Interviewer: The target is bacterial small ribosomal subunit protein uS15: MAITPDQKKQLIESYRRDDTDTGSPEVQVAILTTRIEYLTRHFQTHSKDHGSRRGLLQLVGQRRRLLKYLRNTDAGRYQTLIGRLGLRR

The starting nanobody, numbered sequentially along its chain, is: EVQLVESGGGLVQPGGSLTLSCAASGFTYSIGSYAWYRQAPGKKRELVAYIVSLGTTDYMDSVKGRFTISRDNAKNSVYLQMNSLRAEDTAVYYCAKLIWDDTEDEVELYDYWGQGTLVTVSS

The predicted pose of the binder on its target:
């Protein structure tokens, strides 16, 4: 089954537009983590969806940047967040 | 050192129920996203249900309303309650935990698999 890159880009862009644009780093990371987990599970049944791989990598990059920001500004909040979400350091 | 151990499989009649358990040990963080997969003889492995880190769940269409995934963080365990079982639910069921590591300049994102537990639905 083939899905076009444009269709998957629109799906990923739709999820980005549903993020709260001014939420706390924790809220933003939690939303991104859920989307990353969902897309990762989606690829378990649609492994040939190459267009969505780019979108997944963009979400991972966004989350990484927010986590780096939080770590640099408040290490305590960072540690709490990664523990709450089960993320490795 | 890390382990996922499934249990609760067995033989059951159509219409019956089973509860599968998945005990996690050896992980730095046992909290995270877990999934149940199944593989019937001669068939490809399919995703049955998952729970994401924040607690949201989803299911494949054929099991919605019959199966429930849940998590007990105090026991580091994940469960699959299977009700109204049908012959087509016969499979080896696997627990999996989503692993990712963001401590380097690369992302490792993969499922770590348990050994599986057999569920047979037969009259």
């Amino acid at each position: 089954m083939a899905i076009t890159p444009d269709q998957k880009k629109q799906l990923i862009e739709s999820y980005r537009r549903d993020d709260t644009d001014t939420g706390s780093p924790e809220v933003q990371v939690a939303i991104l983590t859920t989307r990353i987990e969902y897309l990762t599970r989606h690829f378990q049944t649609h492994s040939k969806d190459h267009g969505s791989r780019r979108g997944l990598l963009q979400l991972v990059g966004q989350r990484r940047r927010l986590l780096k920001y939080l770590r640099n500004t408040d290490a305590g909040r960072y540690q709490t967040l990664i523990g709450r979400l089960g993320l490795r350091r | 050192e890390v382990q996922l151990v499934e249990s609760g499989g067995g033989l059951v009649q159509p219409g019956g129920s089973l509860t599968l358990s998945c005990a996690a040990s050896g992980f730095t963080y046992s909290i995270g996203s877990y999934a149940w997969y199944r593989q019937a003889p001669g068939k490809k492995r399919e995703l049955v249900a998952y729970i994401v880190s924040l607690g949201t769940t989803d299911y494949m269409d054929s099991v919605k309303g019959r199966f429930t995934i849940s998590r007990d963080n105090a026991k580091n365990s994940v469960y699959l309650q299977m009700n109204s079982l049908r012959a087509e639910d016969t499979a080896v069921y696997y627990c999996a935990k989503l692993i990712w590591d963001d401590t380097e300049d690369e992302v490792e994102l993969y499922d770590y698999w348990g050994q599986g537990t057999l569920v047979t639905v037969s009259s």

None of these binders has been made or assayed, so all structures and outcomes are predictions.

The first variant combines Y50->E in the binder's CDR2 with I99->A in CDR3. What happens?

Designer: The pair is predicted to destabilize the complex. In the parent, Y50 rests against the target's R41, while I99 has no steady partner. The variant cannot be placed reliably on the target, so there is no evidence that glutamate pairs with that arginine. The starting design stays the parent.

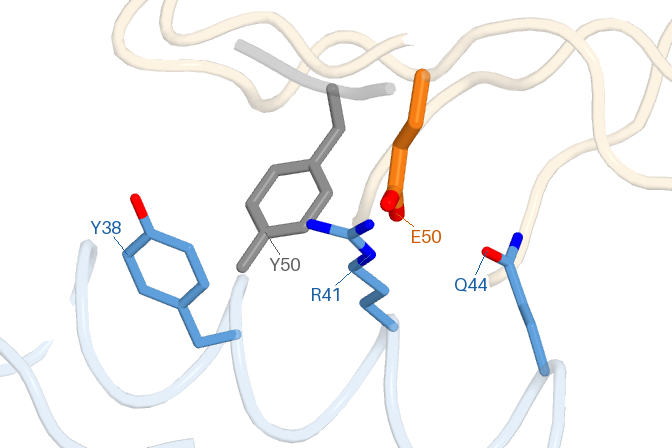
Y50->E is shown near target Y38, R41 and Q44, with the old side chain gray, the new one orange and target residues blue. The close-ups each come from a single predicted structure, whose polar contacts are dashed; a bond that most other predictions lack is treated as absent in the text.

Interviewer: What about D102->Q in CDR3?

Designer: Predicted stability is essentially unchanged. The salt bridge from D102 to target R64 gives way to a backbone hydrogen bond with target R89, and binder L109 loses contact with target T40. The gain may offset the losses. The parent keeps D102.

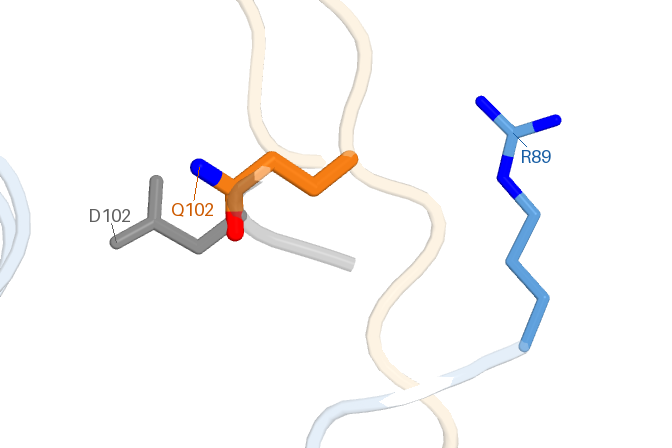
D102->Q is shown beside target R89, with the old binder overlaid on the new pose.

Interviewer: And S53->T in CDR2 with L109->I in CDR3?

Designer: Together they are predicted to stabilize the complex. T53 keeps serine's hydrogen bonds to target E37 and, with an extra methyl group, also reaches target L85. I109 grazes target I36, T40 and V60, where leucine sat against T40. Elsewhere, binder W100 gains target I36, while binder S33 loses its backbone hydrogen bond to target R41. Neither mutation can take sole credit, and both enter the parent.

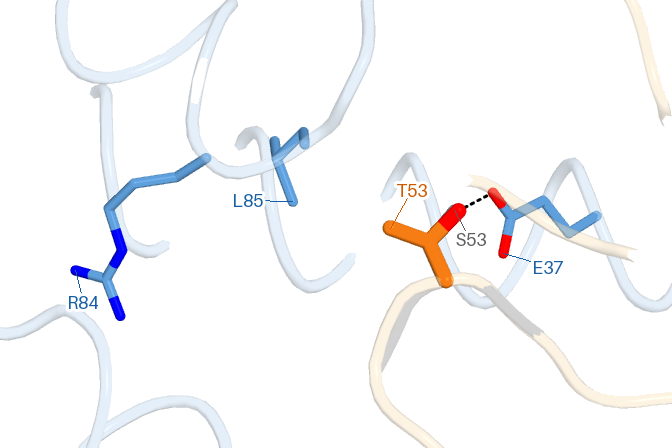
S53->T is shown with target E37, R84 and L85, the old binder overlaid on the new pose.

Interviewer: How does L54->D in CDR2 fare alongside T103->S in CDR3?

Designer: This variant is predicted to destabilize the complex and is dropped. L54 nestles among the target's L11, Y15, A30 and L85, whereas aspartate keeps only L11. Position 103 makes faint contact either way. A charge on that hydrophobic patch seems the likelier cost, though the mutations are not separated.

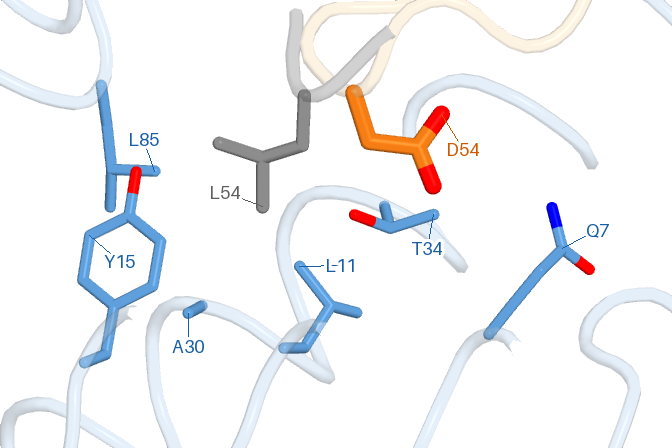
L54->D is shown among target residues including L11, Y15, A30 and L85.

Interviewer: Suppose it is L54->Y instead, paired with D102->W?

Designer: A less stable complex is predicted again, so the parent stands. Y54 touches target L11 and Y15 and hydrogen bonds to the latter, but loses A30 and L85, and binder T53 also leaves L85. W102 trades a salt bridge, with target R63 in this parent, for packing against target L67 and R89. Leucine may fit its patch better than a ring, but the lost charge could also matter.

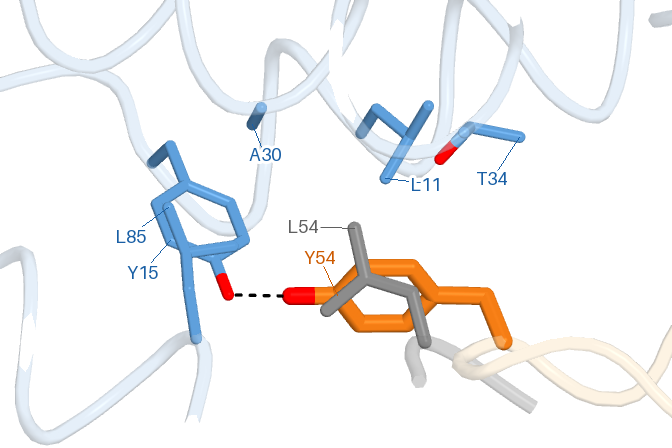
L54->Y is shown with target L11, Y15, A30, T34 and L85.

Interviewer: What does T56->F in CDR2 do alone?

Designer: It is predicted to stabilize the complex. Threonine touches and hydrogen bonds to target Q7, while phenylalanine spreads across target Q7, Q10, L11 and T34. Burying that broader surface probably outweighs the lost bond. Binder V52, D58 and D101 also gain contacts with target Y38, M1 and R89, respectively. F56 is carried forward.

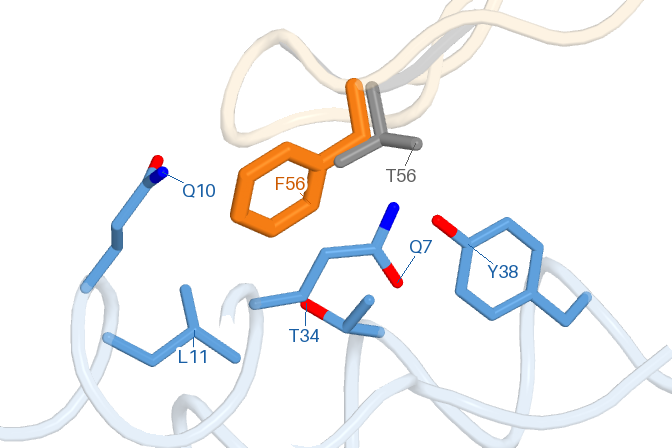
T56->F is shown with target Q7, Q10, L11, T34 and Y38.

Interviewer: In CDR1, what comes of Y29->M with Y34->G?

Designer: They are expected to destabilize the complex, and neither is kept. M29 retains target G86 and R88 but loses G83. Position 34 only brushes target R41 before and after, yet its neighbour S33 loses its hold on target E37 and R41, and binder T28 loses a hydrogen bond to the backbone of target R89. Glycine may loosen the loop, and new CDR3 contacts with target Q44 and L56 apparently do not compensate.

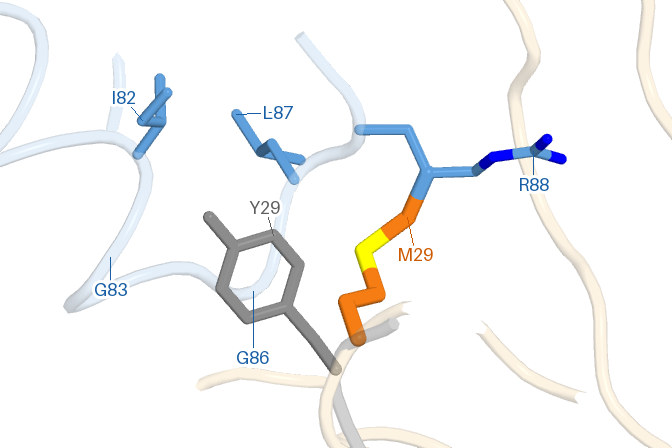
Y29->M is shown with target I82, G83, G86, L87 and R88.

Interviewer: What about S33->T in CDR1 with T53->S, which restores the CDR2 serine?

Designer: That combination is predicted to stabilize the complex greatly. S33 lies against target E37 and hydrogen bonds to R41, whereas T33 bonds to E37 through both backbone and side chain. S53 keeps its own bonds to E37 while giving up target L85. Binder Y29 shifts from target G83 and G86 to L87 and R89, and binder T28 swaps its bond to R89 for packing. Hydrogen bonds converging on E37 plausibly explain the gain, though neither mutation is isolated. This becomes the parent.

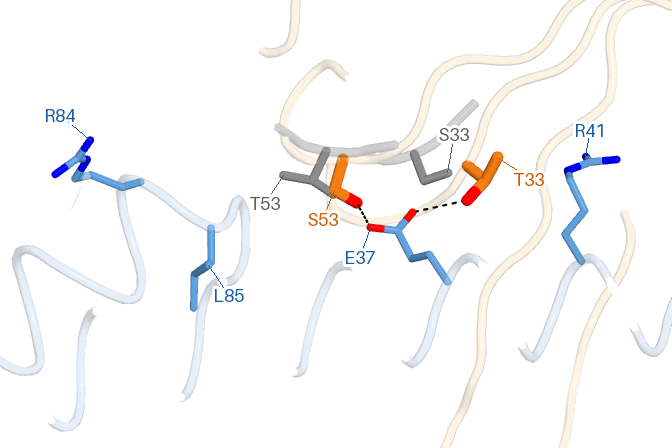
S33->T and T53->S are shown with target E37, R41, R84 and L85.

Interviewer: How about S30->N in CDR1 plus L98->V in CDR3?

Designer: The predicted destabilization is large, so the parent is retained. Binder S30 and I31 both lose their backbone hydrogen bonds to the backbone of target G86, and binder T33 loses its backbone bond to target E37. The shorter V98 still reaches target T40 and Q44 but misses R41. Either a disturbed CDR1 or thinner packing could be responsible.

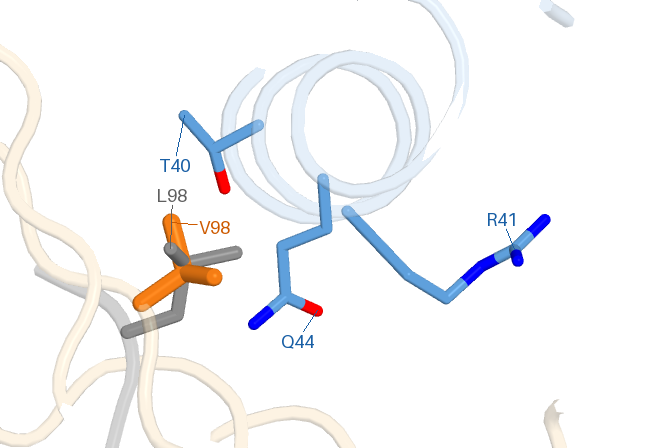
L98->V is shown with target T40, R41 and Q44.

Interviewer: Does the charge reversal E104->R in CDR3 make a difference?

Designer: It is predicted to destabilize the complex, so E104 stays. Glutamate only skims target R64, and arginine finds no lasting contact. Binder D102 also loses its salt bridge to R64, making a backbone hydrogen bond instead. A positive charge is probably unwelcome near the target's arginine.

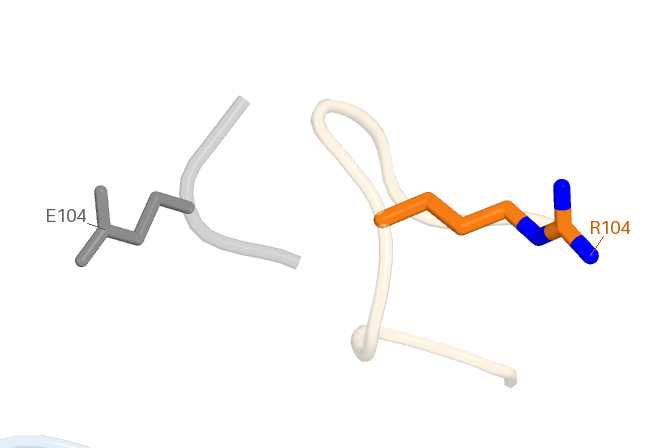
E104->R is shown with the old binder overlaid on the new pose and no target residue near enough to draw.

Interviewer: What is the result of Y50->W and F56->Y, both in CDR2?

Designer: They are predicted to destabilize the complex severely and are discarded. In the parent, Y50 lies against target Y38 and R41, and F56 covers the patch around target L11. The variant has no trustworthy pose, so contacts cannot show whether the larger ring or the added hydroxyl is at fault.

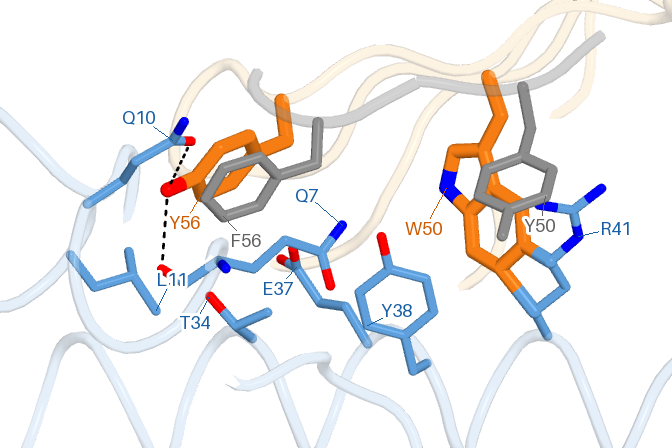
Y50->W and F56->Y are shown with target residues including Q7, L11, T34, Y38 and R41.

Interviewer: And Y29->H in CDR1 with the CDR3 reversion I109->L?

Designer: The modelled complex is destabilized, and the parent holds. Y29 spans target L87, R88 and R89, but the smaller histidine keeps only L87. I109 meets target T40, F43 and L56, and leucine misses L56. Binder D111 also loses its hydrogen bond to target Q44. Packing shrinks at both mutated sites, so either may contribute.

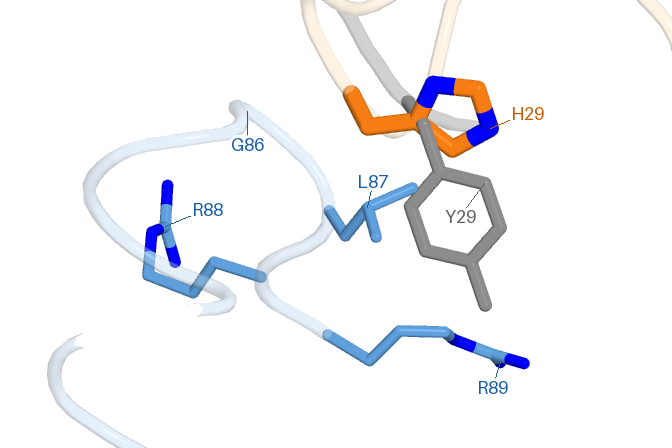
Y29->H is shown with target G86, L87, R88 and R89.

Interviewer: What if T33->H in CDR1 accompanies F56->Y?

Designer: Strong destabilization is predicted, and neither is adopted. Histidine removes the hydroxyl that binder T33 offers target E37, but the variant's placement is too uncertain to reveal new contacts. Both variants carrying F56->Y fare badly, which casts suspicion on it without isolating it.

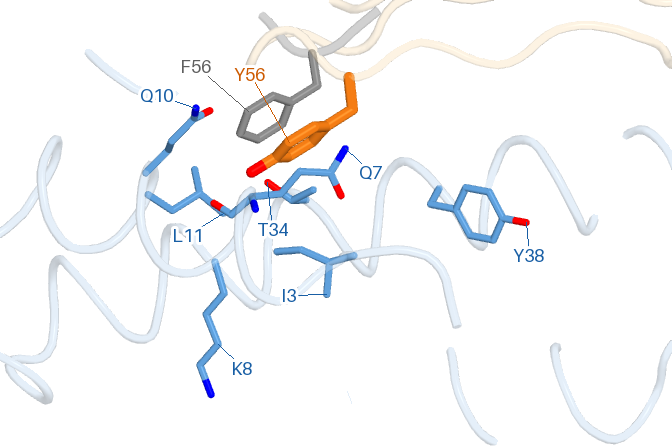
F56->Y is shown among target residues including Q7, Q10, L11 and T34.

Interviewer: Where do I31->W in CDR1 and S53->R in CDR2 lead?

Designer: They are expected to destabilize the complex sharply, leaving the parent in place. I31 touches target L87 and pairs with the backbone of G86, while S53 bonds to target E37. Much larger side chains might crowd these close approaches, even with arginine's complementary charge, but no dependable pose emerges to confirm it.

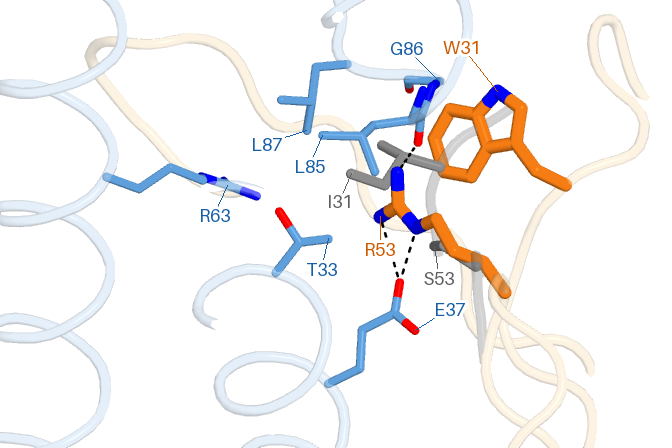
I31->W and S53->R are shown with target T33, E37, R63, L85, G86 and L87.

Interviewer: What about V52->S in CDR2 with D111->H in CDR3?

Designer: This pair is predicted to destabilize the complex greatly and is set aside. It replaces a nonpolar side chain lying against target E37 and Y38, along with the aspartate that hydrogen bonds to target Q44. Either loss could matter, but the new arrangement is unresolved.

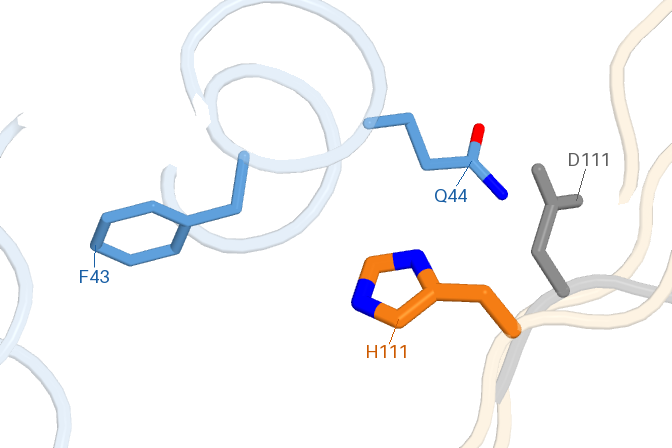
D111->H is shown beside target F43 and Q44.

Interviewer: And V52->H together with E104->N in CDR3?

Designer: The prediction is a heavily destabilized complex, so the parent is unchanged. No reliable binding geometry is available. Histidine, like serine, may be a poor substitute for valine against target E37 and Y38, although removing the negative charge near target R64 could contribute too.

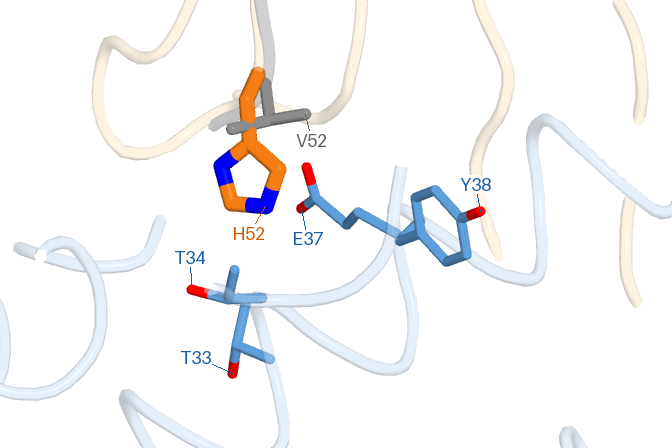
V52->H is shown with target T33, T34, E37 and Y38.

Interviewer: How do Y29->F in CDR1 and D111->K in CDR3 turn out?

Designer: They are predicted to destabilize the complex by a wide margin and are not kept. F29 merely grazes target G86 and R88, where tyrosine lies along L87, R88 and R89. K111 touches target Q44 without aspartate's hydrogen bond, and binder D102 loses its salt bridge to target R64. The missing hydroxyl and the reversed charge are both possible causes.

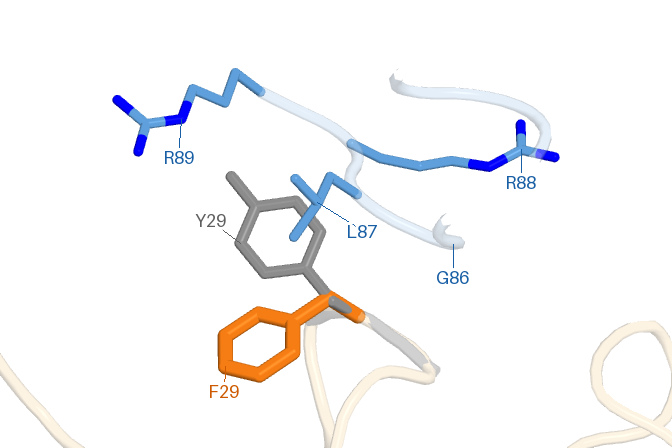
Y29->F is shown with target G86, L87, R88 and R89.

Interviewer: Which design is best overall?

Designer: It is the parent carrying S33->T, T56->F and L109->I, with serine restored at position 53. Its interface is modelled with confidence, and its complex is predicted to be far more stable than the starting one.

Its sequence is: EVQLVESGGGLVQPGGSLTLSCAASGFTYSIGTYAWYRQAPGKKRELVAYIVSLGFTDYMDSVKGRFTISRDNAKNSVYLQMNSLRAEDTAVYYCAKLIWDDTEDEVEIYDYWGQGTLVTVSS

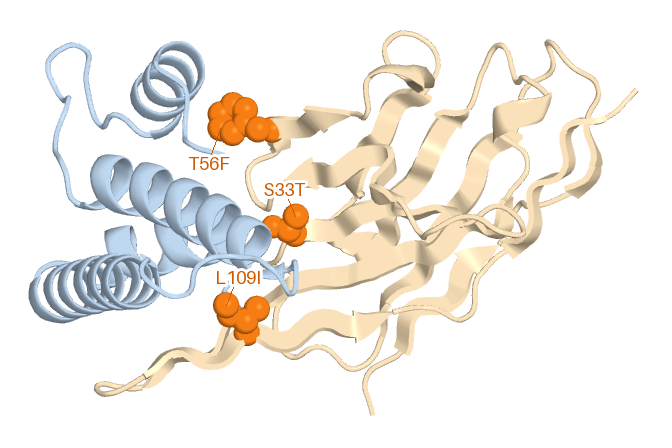
The whole final complex is shown with the target pale blue, the binder pale orange and the side chains from S33->T, T56->F and L109->I as orange spheres.

Interviewer: What does this target want from a binder?

Designer: The predictions favor small hydroxyl-bearing residues at binder positions 33 and 53, hydrogen bonding to target E37. They also favor nonpolar cover around target L11, with leucine at 54 and phenylalanine at 56, the only stabilizing mutation seen in isolation. Binder Y50 and V52 cover target Y38. In CDR1, Y29 lies along the target's C-terminal tail while the backbones of S30 and I31 hold target G86.

In CDR3, the favored design lays hydrophobic L98, W100, V107 and I109 across the target helices bearing T40 and L56. It keeps D111 bonded to target Q44 and acidic residues near target R64, although glutamine at 102 is tolerated in the starting design.

The predictions argue against arginine at binder position 104. More tentatively, because those mutations come in pairs, they disfavor charge or a ring at 54, tyrosine at 56, polar residues at 52, bulky replacements at 31, 33 and 53, and giving up Y29, Y50 or D111.